# Substitutions in a minibinder against an Fe-S metabolism protein

The binder covers a mostly helical surface of its target, an Fe-S metabolism associated domain-containing protein from Pseudomonadota. Tyrosines and aliphatic side chains lie there beside charged residues and neighbouring loops.

Target sequence: MLDDCSVEKILEIRKYIEALDAISSYEVYRWLISRGKQLNEHSLSEERRVEENRVTQCQADLYVDIEAGEFRAWSNALITAGYATLLADIFNSVSLDECTNITPGTIESLGLADKLSMIRKAGFYQMVTMMQERAFSVVNTNEGR

Starting minibinder, 66 residues: NDNPSSEEMAEALLELIDALKKLDKFGHPADVRAMISQGKDFLAFGTYSQVRRATATIRKWIRENQ

Predicted complex (target, then binder):
Amino acid sequence: MLDDCSVEKILEIRKYIEALDAISSYEVYRWLISRGKQLNEHSLSEERRVEENRVTQCQADLYVDIEAGEFRAWSNALITAGYATLLADIFNSVSLDECTNITPGTIESLGLADKLSMIRKAGFYQMVTMMQERAFSVVNTNEGR
Amino acid sequence: NDNPSSEEMAEALLELIDALKKLDKFGHPADVRAMISQGKDFLAFGTYSQVRRATATIRKWIRENQ
């Protein structure tokens, strides 16, 4: 069962997107561009931008991994970097143990992706799966020492 | 420009957004709907050249239909 903190974070993001969309759907694009620019300051290092870290179902280039104790990403497209920042915020808001419980089904059940009509959902959900898998890898390594 | 800076790309995307918002005001006949659909795709995944050409196409249409 997910920690209330991760559910609250997801619903907070969804509520903000809904408020922007009520003004204009183009305000969601503007916000995602701004979020994507912020990712560039804490992006995944070039050495980790390798095929095993690539979100292959994304139309843009998108890489994700755990680096320096947090989820980081990089994309060559600002809107995609914007989505990646939202997912990183969610996963980085809770412990790695809790991150293992954040699934594509979790995100879908809370309706977040449905509010991002401009995205290709397959890549978005693949990124969630990959972030969950990275959390499992770290947790299992720590437990198995 | 095949390799824009992040700031150049962001500026181009914001110009396309501005053009699309203005286009919305004209109702949505088929050619307007096509430009809106393509413009939204380019906001998400377009190259710098695609974004700039889409903006120019929309601005031209607006000038011709004011």

The binder's first helix runs along target Y26, Y29, R30, I33, K37 and L78, while its second meets target Y26, Y29, Q59 and A60. Every structure and binding outcome here comes from prediction, and none from measurement. Each step makes substitutions in the baseline, the best binder design so far, and is compared with it.

## M9V

Binder M9, in the first helix, rests against target L78. What happens with a shorter, branched valine?

The substitution is predicted to be neutral, and the baseline keeps methionine. Valine still reaches L78, which suggests that this contact does not need a long side chain.

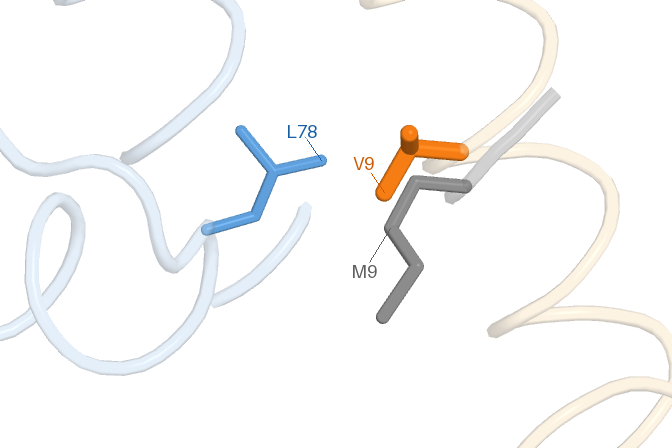
M9V beside target L78, with the old side chain gray, the new one orange and target residues blue. In every panel, a dashed line is a polar contact in that particular model; the discussion ignores those that don't recur across predictions.

## S6I

Binder S6, early in the first helix, only grazes target K37, N40 and L78. How does isoleucine fare there?

The modelled interaction gets stronger, and S6I enters the baseline. Isoleucine lies against target K37, probably offering more nonpolar surface to the lysine's hydrocarbon stem.

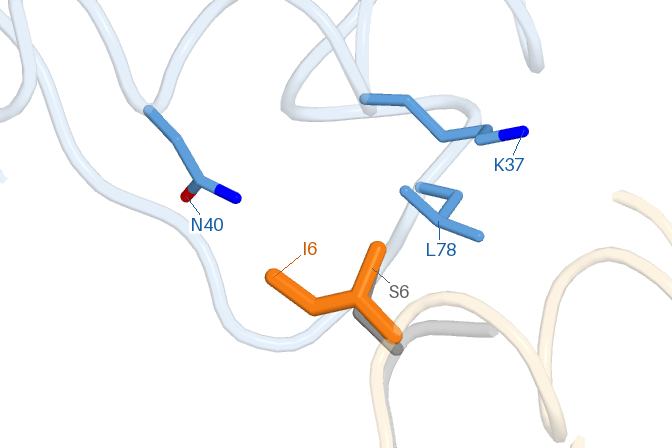
S6I with target K37, N40 and L78.

## A44E

In the second helix, binder A44 makes only faint contact with target A77, I79, T80 and M118. What does glutamate do in its place?

The modelled interaction stays about the same, so alanine remains. Glutamate hydrogen-bonds to target Y29 and touches both Y29 and I79, but the cost of taking its charge partly out of water may offset these contacts.

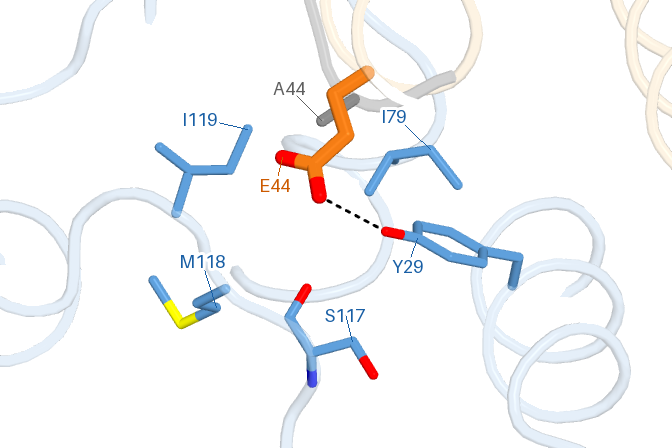
A44E with target Y29, I79 and M118.

## I6A, E7L and K21L

Along the first helix, binder I6 touches target K37 and binder E7 forms a salt bridge with it. Binder K21 lies on target Y26 and pairs with target E27, close to the like charge of target R30. What follows from alanine at 6 and leucines at 7 and 21?

This variant is expected to be a much weaker binder and is set aside. Both positions lose their contact with K37, and binder L21 keeps only Y26. Lost packing and salt bridges plausibly add up, though their shares cannot be separated.

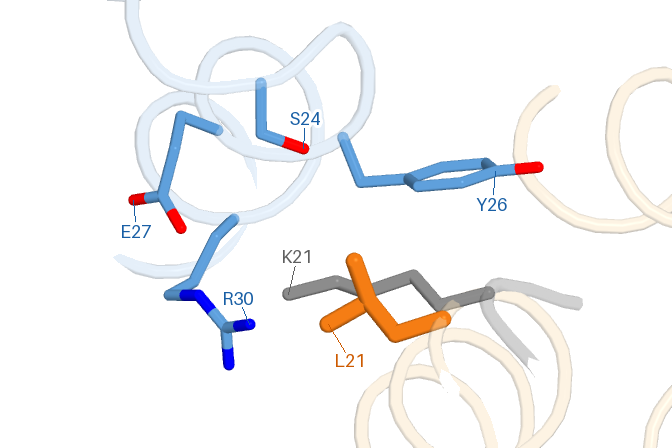
K21L with target S24, Y26, E27 and R30.

## L14Q, I17Y and D24M

In the first helix, binder L14 touches target R30, binder I17 sits against target Y26, Y29 and R30, and binder D24 skims Y26. How do glutamine, tyrosine and methionine compare?

The modelled interaction gets far weaker, and the baseline stands. The binder adopts a different pose, with its Q14 hydrogen-bonding to target S25 and the Y26 backbone, and its Y17 and M24 meeting target M118. Tyrosine may be too bulky for the original fit, but the other substitutions could also contribute.

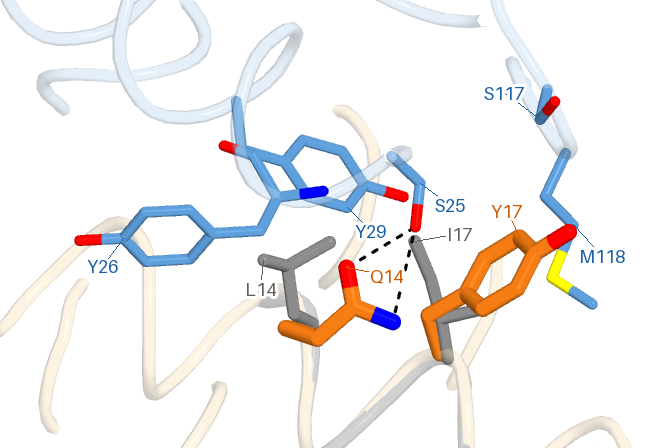
I17Y and L14Q with target S25, Y26, Y29 and M118, the old binder laid onto the new pose.

## I17V, A44E and F45H

Binder I17 contacts target Y26, Y29 and R30. In the second helix, binder A44 hardly reaches the target, and binder F45 leans on the target's loop residues Q59 and A60. What is the effect of valine, glutamate and histidine, respectively?

The combination is predicted to be beneficial, and all three join the baseline. Binder V17 touches Y26, binder H45 hydrogen-bonds to Q59, and binder L14 gains target I33, while the glutamate makes little contact. The hydrogen bond or a closer fit around valine may explain the gain, since A44E alone is predicted to be neutral.

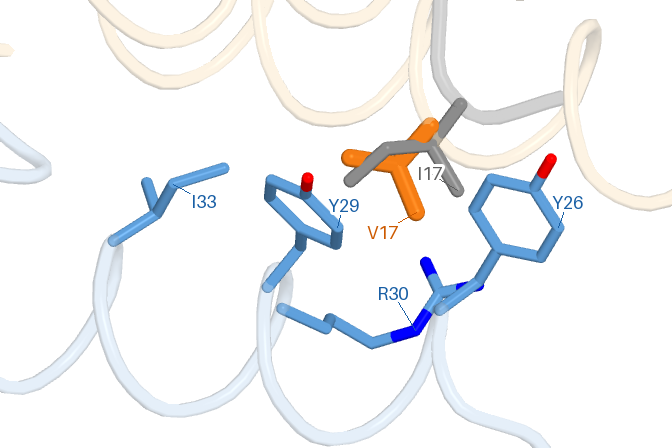
I17V with target Y26, Y29, R30 and I33.

## V17F

Binder V17 now rests on target Y26. What if it becomes phenylalanine?

A weaker binder is expected, so valine stays. The ring reaches target S25, Y26, Y29 and M118, but the pose shifts: binder L20 and K21 come off Y26, and binder A10 comes off target K37. As with tyrosine, a large ring here seems to displace the helix.

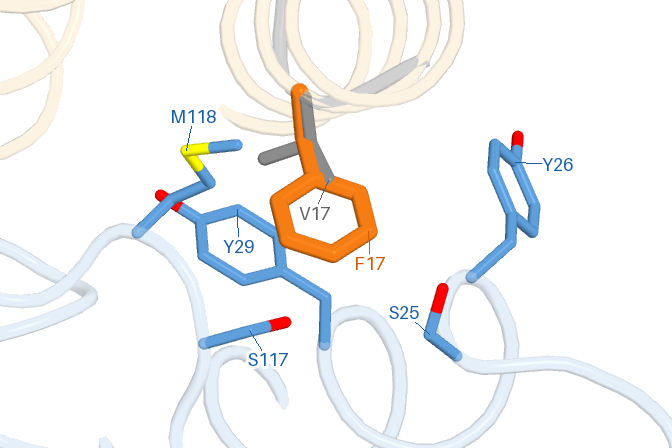
V17F with target S25, Y26, Y29 and M118, the old binder laid onto the new pose.

## H45Y

Binder H45 touches target Q59 and hydrogen-bonds to it. How does tyrosine perform?

It is predicted to be neutral, and histidine is retained. Tyrosine lies against target Q59, A60 and R120 and hydrogen-bonds to R120, perhaps trading one polar contact for another of similar worth.

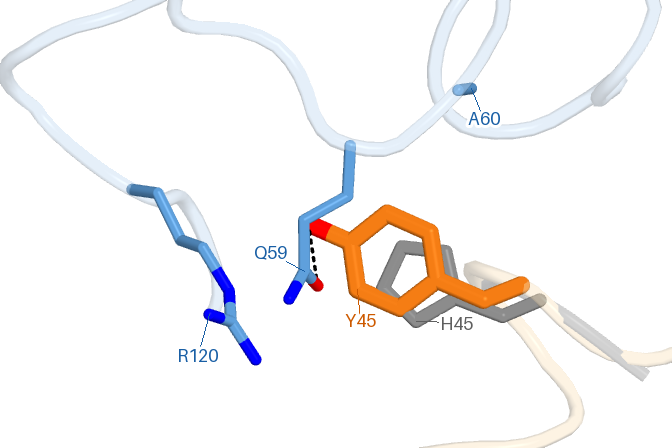
H45Y with target Q59, A60 and R120.

## I6S, A10E and H45D

In this baseline, binder I6 only brushes target K37, N40 and L78. Binder A10, a turn further along, sits against K37, and binder H45 bonds to target Q59. What comes of serine, glutamate and aspartate at these positions?

Together they are predicted to be deleterious, and none is kept. Binder E10 forms a salt bridge with K37 while binder E7 loses its own, so the new pair may merely replace the old. The serine has no lasting contact, and the aspartate scarcely reaches Q59.

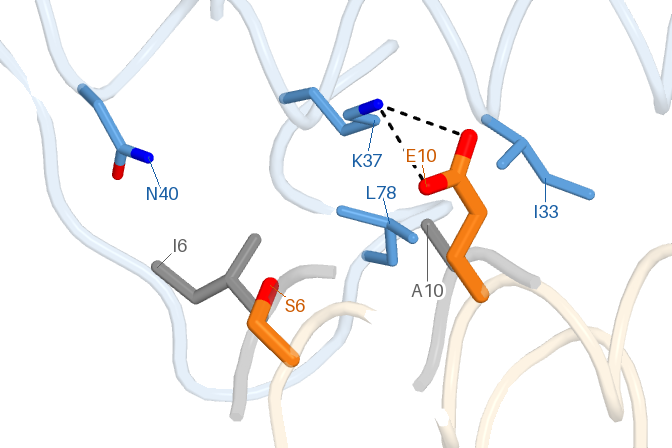
A10E and I6S with target I33, K37, N40 and L78.

## E7S, L43W and E44L

Binder E7 pairs with target K37. In the second helix, binder L43 touches target Y29, and binder E44 sits at the fringe of the interface. Where do serine, tryptophan and leucine leave the design?

It is expected to be a far weaker binder and is dropped. No reliable placement on the target emerges, so contacts cannot explain the result. Crowding by tryptophan and loss of the charge pair are only possibilities.

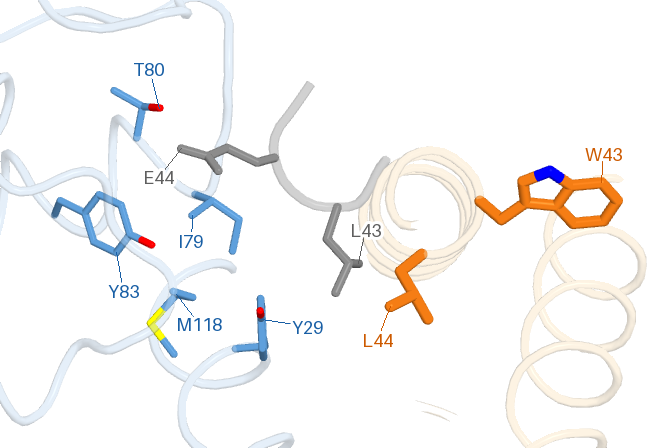
E44L and L43W with target Y29, I79, T80 and M118, the variant laid onto the earlier design's pose.

## L20I

Binder L20, in the first helix, lies against target Y26. Does its isomer, isoleucine, behave differently?

The modelled interaction gets weaker, and leucine stays. Isoleucine still touches Y26, and binder K21 loses its salt bridge to target E27, yet binder V17 and D24 gain contacts. These mixed changes give no clear explanation, although leucine generally suits a helix better.

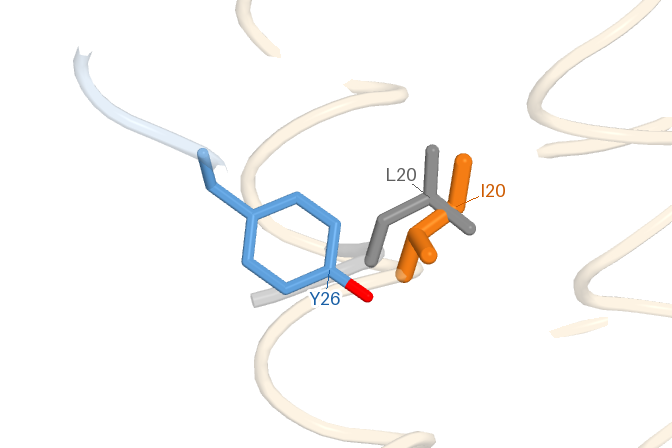
L20I with target Y26.

## K21E

Binder K21 rests on target Y26 and pairs with target E27, near the positive charge of target R30. What does reversing its charge do?

The variant is expected to be a stronger binder and becomes the baseline. Glutamate keeps the Y26 contact, hydrogen-bonds to target S24 and forms a salt bridge with R30. Binder D18 also pairs with R30, and binder V17 gains target Y29 and R30. Turning repulsion from the arginine into attraction probably outweighs the lost E27 pair.

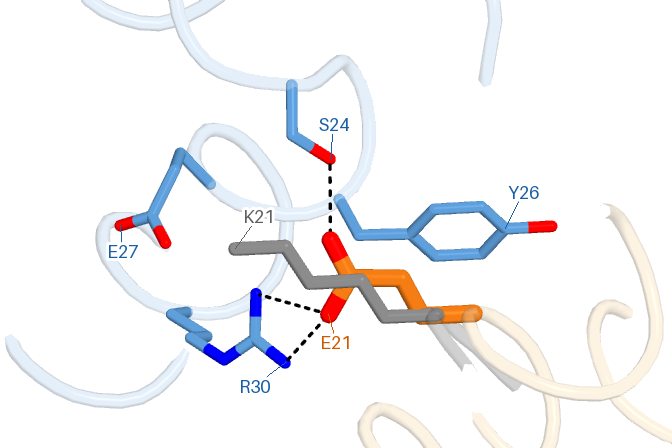
K21E with target S24, Y26, E27 and R30.

## E7Q

Binder E7 makes a salt bridge with target K37. What happens with uncharged glutamine?

The modelled interaction is essentially unchanged, and glutamate remains. Glutamine hydrogen-bonds to K37, so a polar partner appears to be enough here.

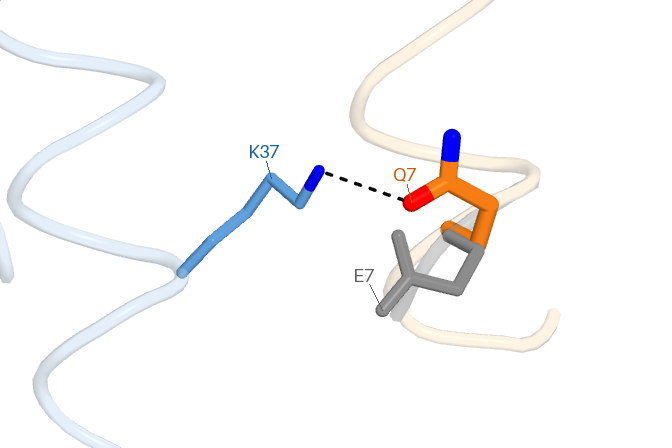
E7Q with target K37.

## P4A, E21A and H45D

Binder P4, in a loop, has no consistent target contact. Binder E21 engages target S24, Y26 and R30, and binder H45 bonds to target Q59. How do two alanines and an aspartate fare?

The set is predicted to be deleterious and is not carried forward. Binder A4 stays clear of the target, binder A21 retains only Y26, and binder D45 pairs with target R120. That salt bridge apparently cannot make up for the polar contacts lost.

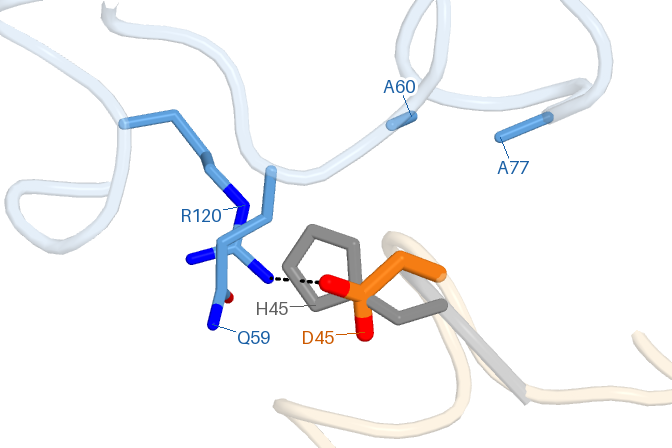
H45D with target Q59, A60, A77 and R120.

## M9I, E21K and H45D

Binder M9 touches target L78, binder E21 pairs with target R30, and binder H45 bonds to target Q59. What results from isoleucine, lysine and aspartate?

The modelled interaction weakens, leaving the baseline in place. Isoleucine loses L78, and aspartate meets target Q59 and R120. Lysine regains target E27 but sits near R30, which no longer pairs with binder D18. Renewed repulsion is a likely contributor, given the K21E step.

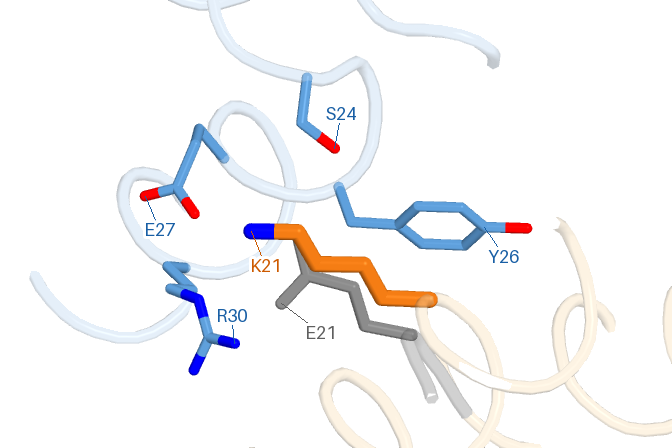
E21K with target S24, Y26, E27 and R30.

## E7K, M9L and E21K

Binder E7 and E21 pair with target K37 and R30, respectively, and binder M9 rests on target L78. What if both glutamates become lysine and the methionine becomes leucine?

This design is expected to be a weaker binder and is discarded. Leucine preserves the L78 contact, but binder K7 finds no steady partner, and binder K21 lies near R30 while pairing with target E27. Positive charges seem poorly suited to facing these basic residues.

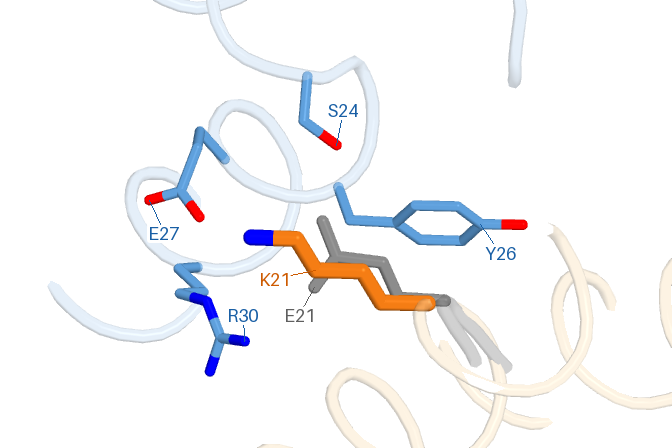
E21K beside target S24, Y26, E27 and R30.

## L13V, E21D and E44R

Binder L13, in the first helix, spans target I33 and L78. Binder E21 engages target S24, Y26 and R30, and binder E44 now touches target M118. How do valine, aspartate and arginine compare?

The trio is predicted to be neutral, so the baseline holds. Valine keeps only I33, aspartate keeps Y26 and the R30 salt bridge, and arginine still touches M118. Negative charge may matter more than length at 21, although opposing effects could be cancelling.

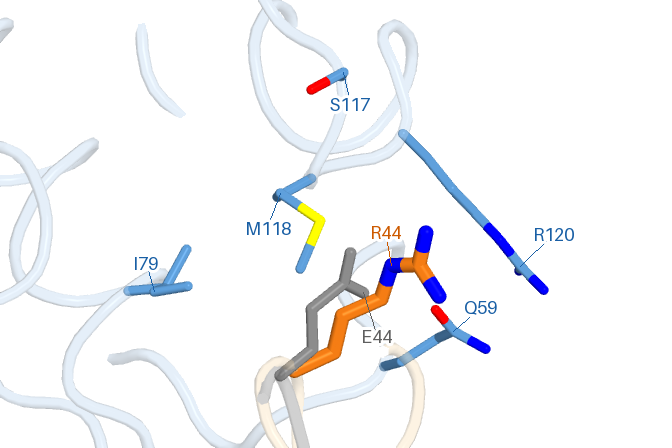
E44R with target Q59, I79, M118 and R120.

## E21V

Binder E21 combines contact with target Y26 and polar bonds to target S24 and R30. What does valine do here?

The substitution is predicted to be deleterious, and glutamate stays. Valine touches Y26 but makes neither polar bond, and binder V17 loses target Y29. Nonpolar contact alone appears to be a poor replacement for the acid.

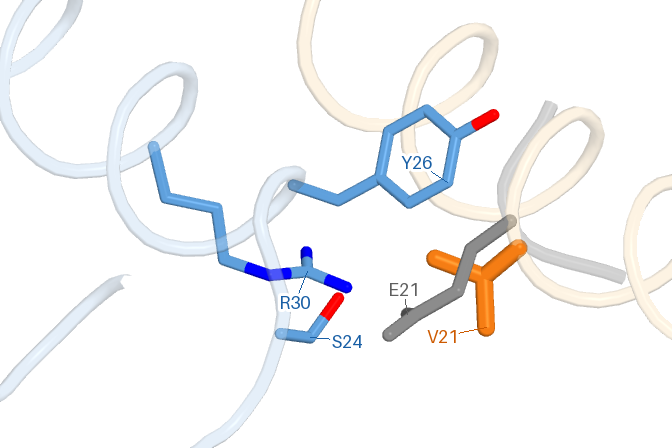
E21V with target S24, Y26 and R30.

## E7Q, A10D and E21I

Binder E7 and A10 both meet target K37, while binder E21 engages target S24, Y26 and R30. What follows from glutamine, aspartate and isoleucine?

The modelled interaction gets much weaker, and the variant is set aside. Aspartate pairs with K37, glutamine has no stable contact, and isoleucine lies on target S25 and Y26. Binder D18 loses R30, and binder D24 and K40 lose interactions with Y26. Disruption around Y26 and R30 probably contributes, though no substitution is isolated.

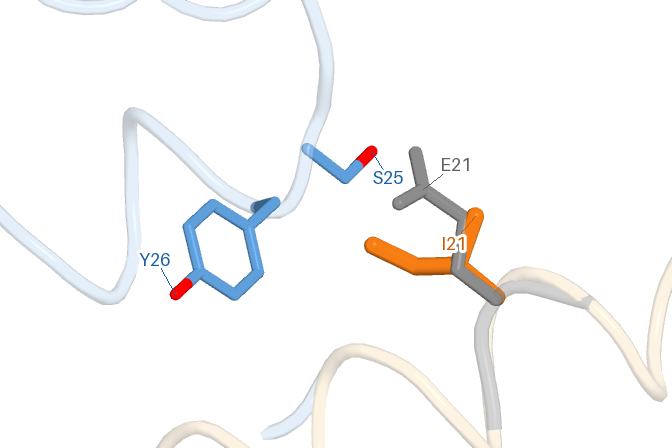
E21I with target S25 and Y26, the old binder laid onto the new pose.

## The design with S6I, I17V, K21E, A44E and F45H

The baseline reached at the K21E step ranks best overall. Its interface is predicted with confidence, and it is expected to be a far stronger binder than the start.

Final sequence: NDNPSIEEMAEALLELVDALEKLDKFGHPADVRAMISQGKDFLEHGTYSQVRRATATIRKWIRENQ

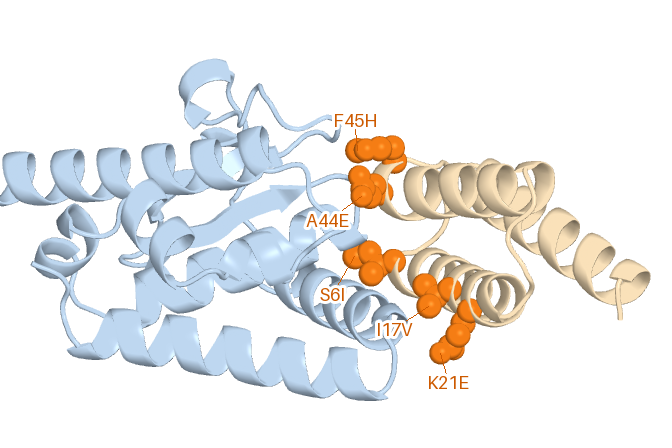
The final complex, with the target pale blue, the binder pale orange and side chains that differ from the start as orange spheres.

## What this target wants from a binder

The predictions favor a nonpolar stripe on the binder's first helix, at positions 6, 9, 10, 13, 14, 17 and 20, covering the target helix from Y26 to N40 and nearby L78. They prefer isoleucine to serine at 6, a compact aliphatic residue at 17, and leucine at 20.

Beside that stripe, they favor an acid at binder position 21, facing target R30 together with binder D18, and glutamate or glutamine at 7, facing target K37. On the second helix, binder K40 and L43 cover target Y29, histidine or tyrosine at 45 suits the loop around target Q59, and position 44 appears fairly tolerant.

The predictions argue against aromatic rings at binder position 17, isoleucine at 20, and lysine or nonpolar residues at 21. Acids at 10, aspartate at 45 and tryptophan at 43 appear only in combinations predicted to bind more weakly, so the case against each is less certain.